# Mutating a helical minibinder against a Calx-beta domain protein

The target was a Calx-beta domain-containing protein from Lutibacter, possibly just one domain of it.

Target sequence: MRKYLLLFVILATFNSCNDSDCDLYSTGPPITYVELVDSDTGENIFTSGEYQYTDIEVVNAEGETVTSDFIYENDYNIIRFIPYTYSSSNVIFIKVEDNINEDDINVKITFDIKKVETECYTNYYIENLEVENYLSETDANTGLLTIKV

The binder was a 71-residue minibinder with two helices joined by a loop.

Starting design: NKMSQQEKENLIMIKRIFKRLEELAEEAEGMPVGSPERKATLEEIQVLLLLNLYLRERQARFAAERQQQQQ

The two are predicted to dock like this:
């Protein structure tokens, strides 16, 4: 019921047809793209069945769900998460249950969010991202965070 | 350089959803952890985050198509 009321209100307000400079910008919360690879082989952990995308849980320090989904394009299996809070300092955990060997994964990620205001909108950026308990690399071109677990 | 009506509507939805997300995030911060009200607000946030992301991906496709048409 609330979801349909919200959608209806949004649709009902779409009578404006005029362009403006403020209407030309796409904006939203920052997104982090993560690949989990085996530290010994370098292979994505979701290829063998030991870890399945349905066993992923992304939570904050309070144990509350952080919005995430799973992308399986091209031979990469990628987690993305979207923080729902704009607090300047953040902690999240990516947890993956092991279906075979009780070798559960728990990745702790910390980062800051920088708010940058422009005339028409506000942008949010992730800064100072650290992976606390695993080696990691960020691709300079794509921003993909690869974590060796 | 000219956006279609569909592209304009998509941008308007993106902005309005993001404004609502900012409001909901502020409201959730004022609610006790574990309360039913906070849980419901976080669920609404999750739905709107995924919708915002879908629309931003759709917007990137509109922009790419528009750029190709200019060549």
């Amino acid at each position: 019921m609330r979801k349909y009321l919200l959608l209806f209100v949004i649709l009902a307000t779409f009578n404006s047809c005029n362009d403006s400079d403020c209407d030309l910008y796409s904006t939203g919360p920052p997104i982090t793209y993560v690949e989990l690879v085996d530290s010994d082989t370098g292979e994505n952990i979701f290829t063998s069945g030991e870890y399945q995308y349905t066993d992923i849980e992304v939570v904050n320090a309070e144990g509350e769900t952080v919005t995430s989904d799973f992308i399986y394009e091209n031979d990469y299996n990628i987690i993305r998460f979207i923080p729902y809070t704009y607090s300047s300092s953040n902690v999240i955990f990516i947890k993956v249950e092991d279906n075979i060997n009780e070798d559960d994964i728990n990745v702790k990620i910390t980062f800051d969010i920088k708010k940058v205001e422009t005339e028409c909108y506000t942008n949010y950026y992730i800064e100072n991202l650290e992976v606390e308990n695993y080696l990691s690399e960020t691709d300079a071109n794509t921003g993909l965070l690869t974590i060796k677990v | 350089n000219k956006m279609s009506q569909q592209e304009k509507e998509n941008l308007i939805m993106i902005k309005r959803i993001f404004k609502r997300l900012e409001e909901l995030a502020e409201e959730a911060e004022g609610m006790p952890v574990g309360s039913p009200e906070r849980k419901a607000t976080l669920e609404e946030i999750q739905v709107l985050l995924l919708l915002n992301l879908y629309l931003r991906e759709r917007q990137a496709r509109f922009a790419a198509e528009r750029q190709q048409q200019q060549q």

The site combined strands and loops of the target. Its T27–P29 loop lay beside the tyrosines Y84, Y86 and Y124, and its T67 and I82 sat between the charged E64 and R80. All structures and outcomes here were computed, and none was measured in an assay.

Each mutant was built on the running best and compared with it, beginning with the starting design. Mutations always refer to the binder.

## 1. A63V

Given A63V, the mutant was expected to equal the running best in binding the target. Neither alanine nor valine at this helix 2 position made steady contact. Binder E29 lost its hydrogen bond to target S87 at no apparent cost. The mutation was not kept.

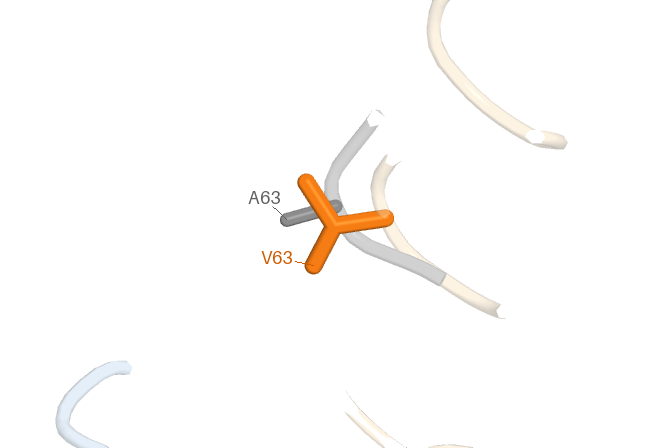
A63V, with no target residue near enough to draw; close-ups show old side chains in gray, new ones in orange and target residues in blue. Only one of the repeated predictions is pictured each time, with dashes for its possible hydrogen bonds; only those that persist from model to model count as bonds in the text.

## 2. E22F and R56Y

The E22F and R56Y mutant, modelled with the target, seemed a far weaker binder and was discarded. In helix 1, E22 had hydrogen-bonded to target Y124. In helix 2, R56 had rested against target T27 and G28 and bonded to the P29 backbone. The mutant had no reliable pose. Losing both polar anchors may explain this, though their shares could not be separated.

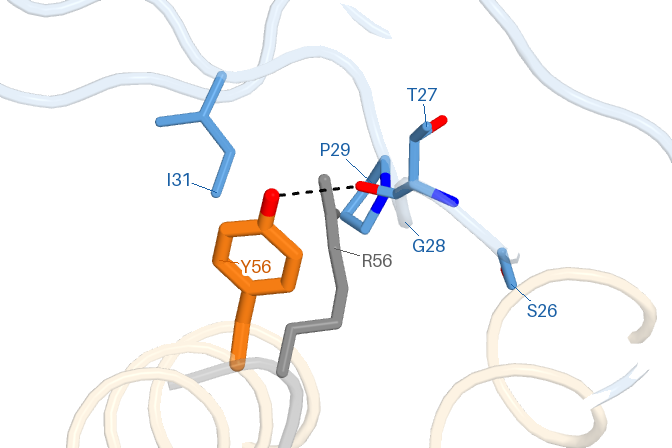
R56Y beside target S26, T27, G28, P29 and I31.

## 3. K8R and K15V

For K8R with K15V, both in helix 1, the prediction was a setback. Position 8 made no steady contact either way. K15 had grazed target C22 and T27, whereas valine settled against target Y121, and binder E29 lost its bond to target S87. These changes offered no clear explanation, and neither mutation was kept.

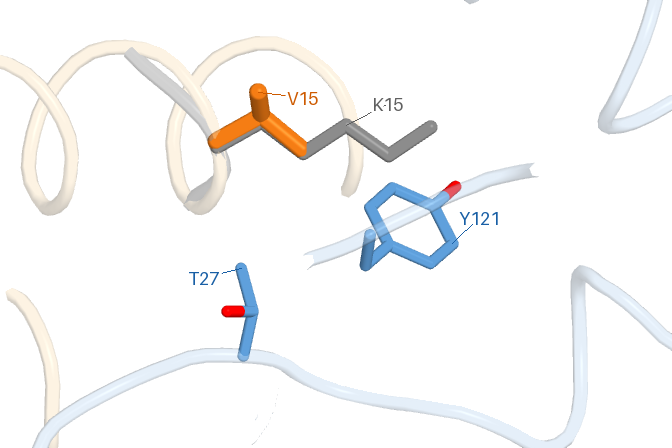
K15V with target T27 and Y121, the old binder overlaid on the new pose.

## 4. R16K and E22N

With R16K and E22N in helix 1, predicted association was on par with the running best, which stayed. Position 16 remained out of contact. Asparagine preserved the hydrogen bond to target Y124 and packed against that ring and Y86, suggesting that position 22 could do its job without a negative charge.

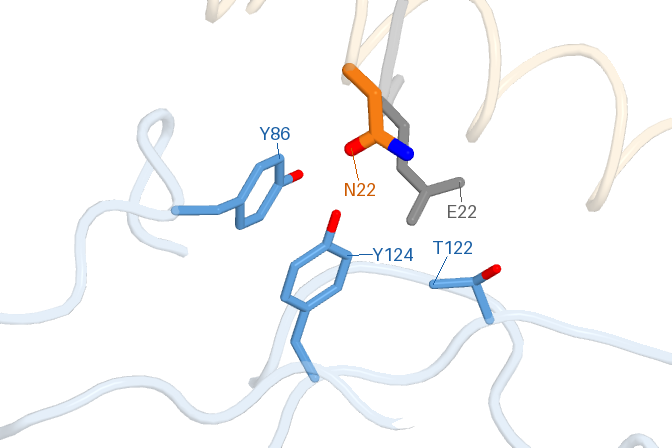
E22N among target Y86, T122 and Y124.

## 5. I45R and R56H

When I45R and R56H were applied to helix 2, binding was predicted to weaken sharply, and both were dropped. I45 had lain against target Y84, and R56 had gripped the target's T27–P29 loop. No dependable pose emerged. Arginine may have suited the hydrophobic contact poorly, or histidine may have been too short to reach the loop backbone.

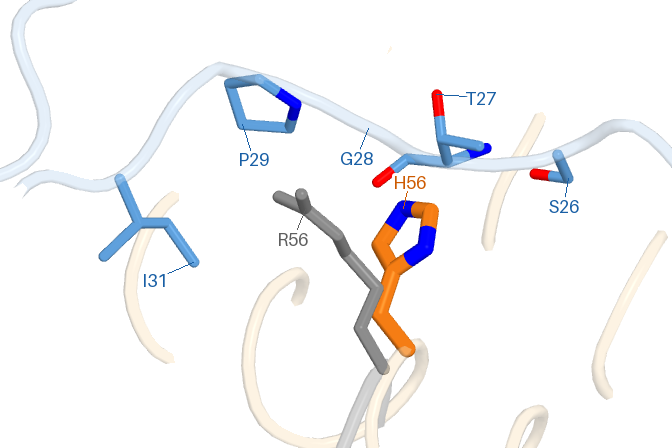
R56H near target S26, T27, G28, P29 and I31.

## 6. I12V and R56W

Given I12V and R56W, the mutant was expected to fall short of the running best in binding, and it was set aside. Shortening I12 in helix 1 removed its contact with target F14. Tryptophan lay against target S26 and T27 but lacked arginine's bond to the P29 backbone. Binder I14 and N52 also let go of target T27, and binder E29 of S87. A bulky ring may have disturbed the fit along this loop, although I12V could have contributed.

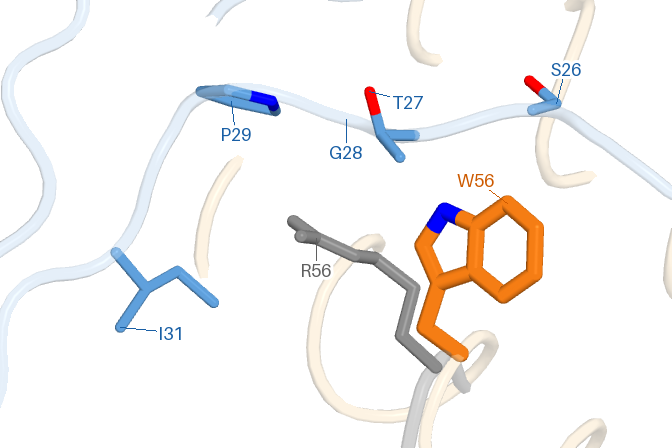
R56W alongside target S26, T27, G28, P29 and I31.

## 7. R16M

Modelled in complex, the R16M mutant seemed no different as a binder and was not retained. Methionine, like arginine, made no steady contact from this helix 1 position, so the charge apparently mattered little.

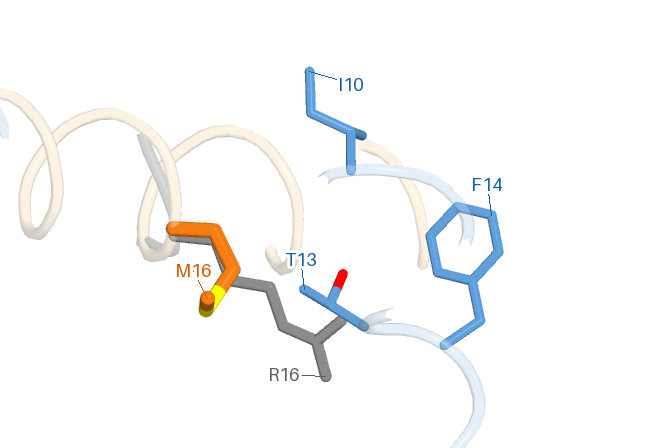
R16M with target I10, T13 and F14.

## 8. N52H

N52H, in helix 2, was predicted to be a neutral change and was not adopted. Histidine kept asparagine's hydrogen bond to the target T27 backbone, but the pose shifted. Binder A25 and E29 gained packing on target Y84 and Y86, respectively. Meanwhile, binder I14 left target T27, F18 left Y86, and E29 lost its bond to S87. Gains and losses perhaps cancelled.

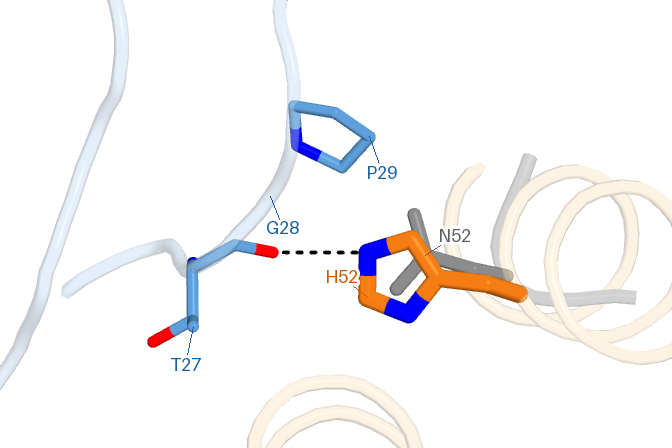
N52H next to target T27, G28 and P29.

## 9. Q46H

For the binder carrying Q46H, predicted association was favored over the running best. Glutamine in helix 2 had simply packed against target T67. Histidine kept that contact and added a hydrogen bond. Its ring offers both a flat surface and polar nitrogens, which plausibly suited a threonine, with its methyl and hydroxyl groups. This mutant became the running best.

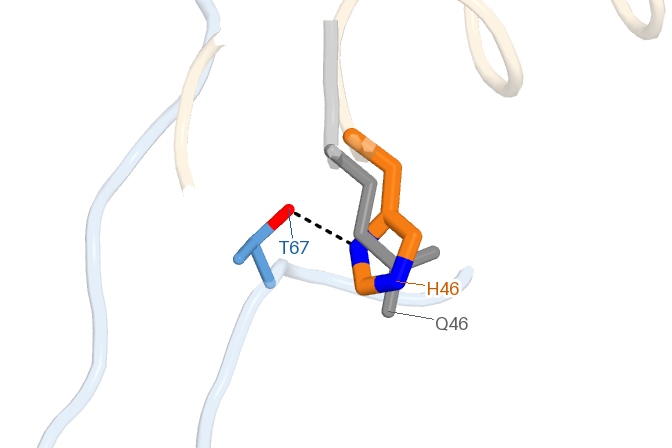
Q46H at target T67.

## 10. L11I

When L11I was applied, binding was expected to persist essentially unchanged, so leucine stayed. This helix 1 position traded contact with target D23 for contact with L24, apparently an even exchange.

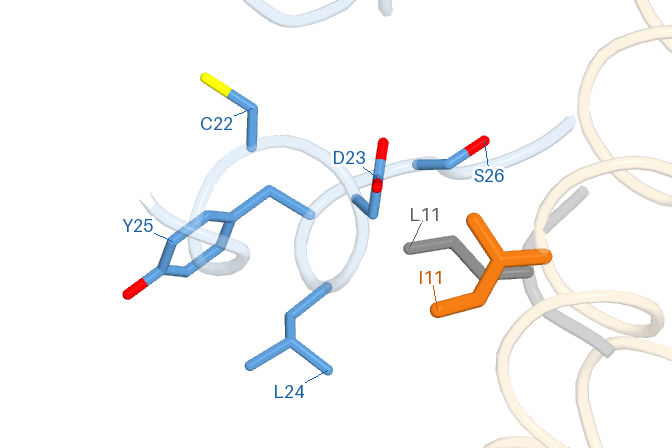
L11I beside target C22, D23, L24, Y25 and S26.

## 11. L21I

Given L21I, the mutant was expected to surpass the running best in binding. Leucine in helix 1 had brushed target P29 and Y86, while isoleucine brushed only Y86. Binder R38 also lost a hydrogen bond to target Y84, so the contacts did not explain the gain. L21I was carried forward with Q46H.

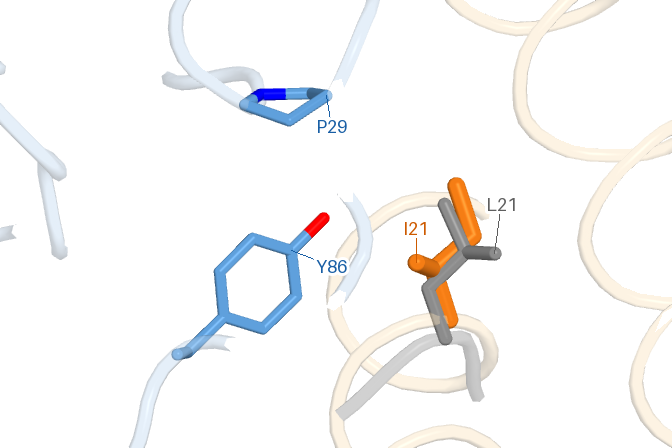
L21I near target P29 and Y86.

## 12. E57Q

The modelled E57Q mutant seemed a much weaker binder and was rejected. Glutamate in helix 2 had formed a salt bridge with target R80, which glutamine hardly reached. The pose shifted, bringing binder A25 onto target Y84, and R38 and L42 onto Y86, while contacts with target S26, S87 and Y124 were lost. Because glutamine is nearly the same size as glutamate, the missing charge was the likely cause.

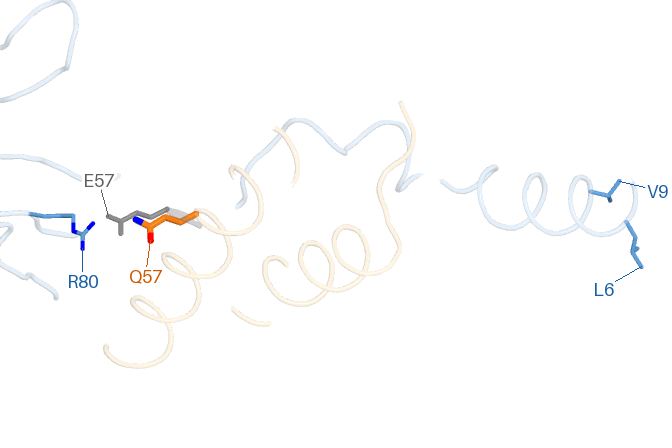
E57Q with target L6, V9 and R80.

## 13. R16E and N52H

For R16E with N52H, the computed result was a neutral change, and neither was kept. Position 16 again made no steady contact. N52 only skimmed the target's T27–P29 loop in this background, whereas histidine bonded to the T27 backbone and packed on P29. Binder L11, L49 and R56 lost packing on target S26, P29 and G28, respectively, which may have offset this.

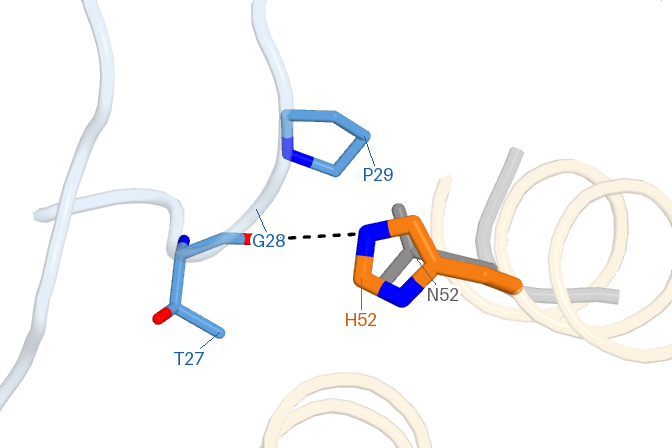
N52H against target T27, G28 and P29.

## 14. L50W and A63V

With L50W and A63V in helix 2, predicted association was favored over the running best. Leucine had touched target T67 alone, but tryptophan spread across T67, S68, D69 and I82. Binder N52 regained its bond to the target T27 backbone, while binder L53 left I82. Since V63 made no steady contact and had been neutral alone in the starting design, the broad indole ring probably supplied the gain. Both mutations joined the running best.

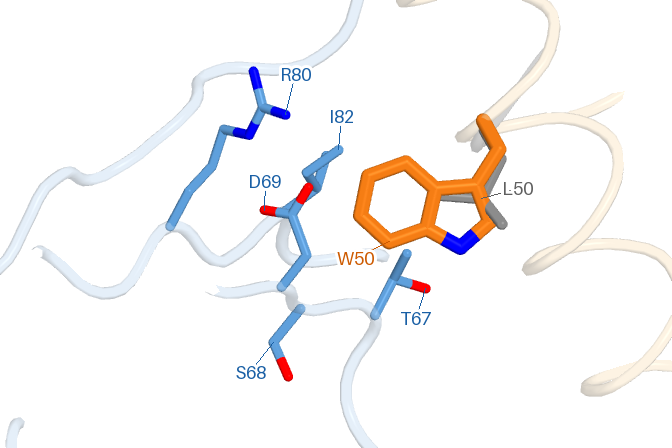
L50W with target T67, S68, D69, R80 and I82.

## 15. L49A

When L49A was applied to helix 2, binding was predicted to stay about the same, and leucine was retained. It had contacted target P29, T67, I82 and Y84, of which alanine reached only I82. Binder R56 gained packing on target T27, but the contacts did not really explain why so large a truncation was tolerated.

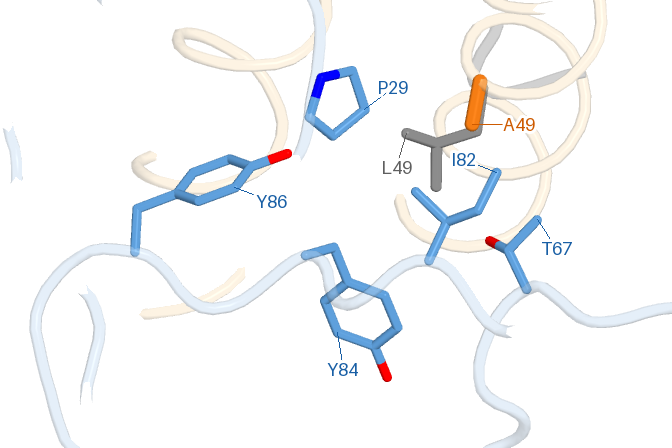
L49A amid target P29, T67, I82, Y84 and Y86.

## 16. I14F and L42E

Given I14F and L42E, the mutant was expected to bind far less well than the running best and was discarded. In helix 1, phenylalanine touched target S26 and G28 instead of S26 and T27. In helix 2, leucine had packed on target E64 and Y84. Glutamate kept Y84 and hydrogen-bonded to it, but placed a negative charge near E64. Despite new contacts from binder V33 and R56, binder F18, A25 and R38 lost packing on target T27, Y86 and E64, respectively. Repulsion was a plausible cause, though I14F may have shared responsibility.

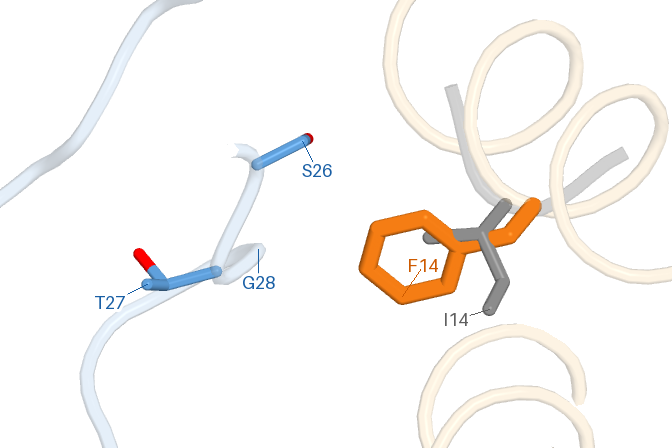
I14F beside target S26, T27 and G28.

## 17. A25G and L42M

The A25G and L42M mutant, modelled in complex, seemed a weaker binder and was not kept. Glycine removed the methyl group that helix 1 had set against target Y86, and it also tends to destabilize helices. Methionine kept target E64 but lost Y84, and binder E29 lost its bond to S87. Reduced packing on either tyrosine could have been responsible.

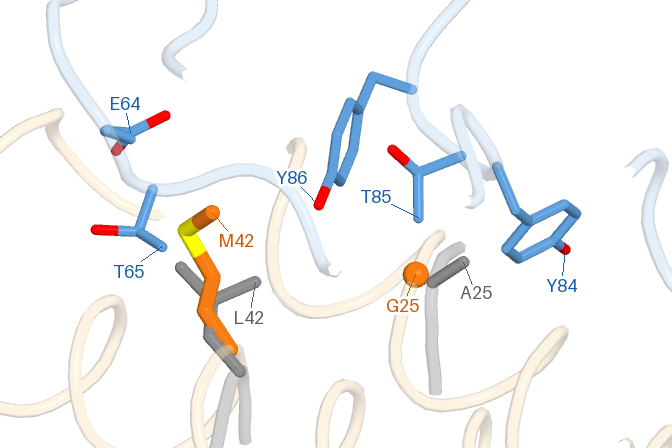
L42M and A25G with target E64, T65, Y84, T85 and Y86.

## 18. R38F

R38F was predicted to be a large setback and was rejected. Arginine in helix 2 had formed a salt bridge with target E64. Phenylalanine packed on E64 and Y86 but could not pair with the charge. The pose shifted, with binder I21 and A25 moving onto target Y84, L42 reaching Y86, and contacts with target Y124 and S87 lost. The new packing apparently could not replace the salt bridge.

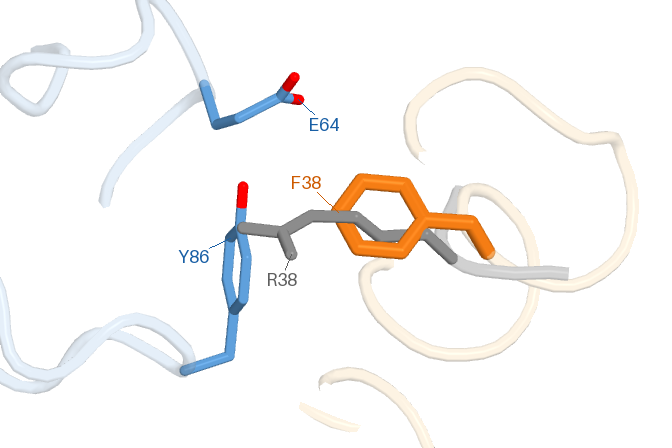
R38F with target E64 and Y86.

## The final design

The overall best was mutant 14, carrying L21I, Q46H, L50W and A63V. It was predicted to bind far better than the starting design, with a confidently modelled interface.

Final design: NKMSQQEKENLIMIKRIFKRIEELAEEAEGMPVGSPERKATLEEIHVLLWLNLYLRERQARFVAERQQQQQ

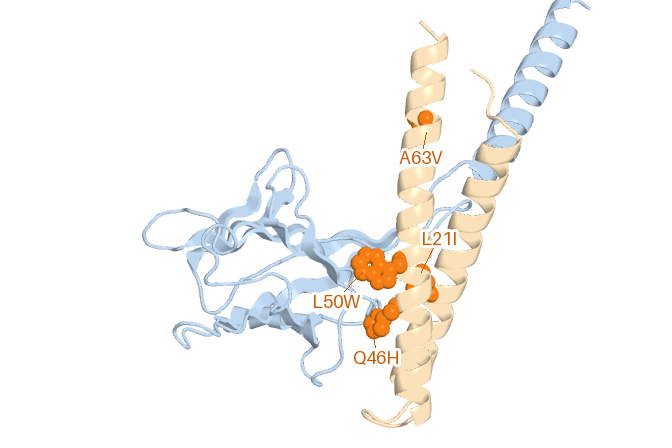
The final complex, with the target in pale blue, the binder in pale orange and side chains that differ from the start as orange spheres.

## What this target wants from a binder

The predictions favored charge partners on both sides of the site: arginine at binder 38 for target E64, and glutamate at 57 for target R80. Between them, they favored histidine at 46 to bond with target T67 and, probably, tryptophan at 50 to cover the neighboring strand surface.

Around the target's tyrosines, the preferred models had binder L42 and I45 on Y84, I21 and A25 on Y86, and a hydrogen-bonding side chain at 22 for Y124. Binder I14, F18, N52 and R56 lined the target's T27–P29 loop. Binder positions 16 and 63 were tolerant, as were alanine at 49 and histidine at 52.

The predictions argued most clearly against removing either salt bridge. They also cautioned against rings at 56, an acid at 42 and glycine at 25, although these were only tried alongside other mutations.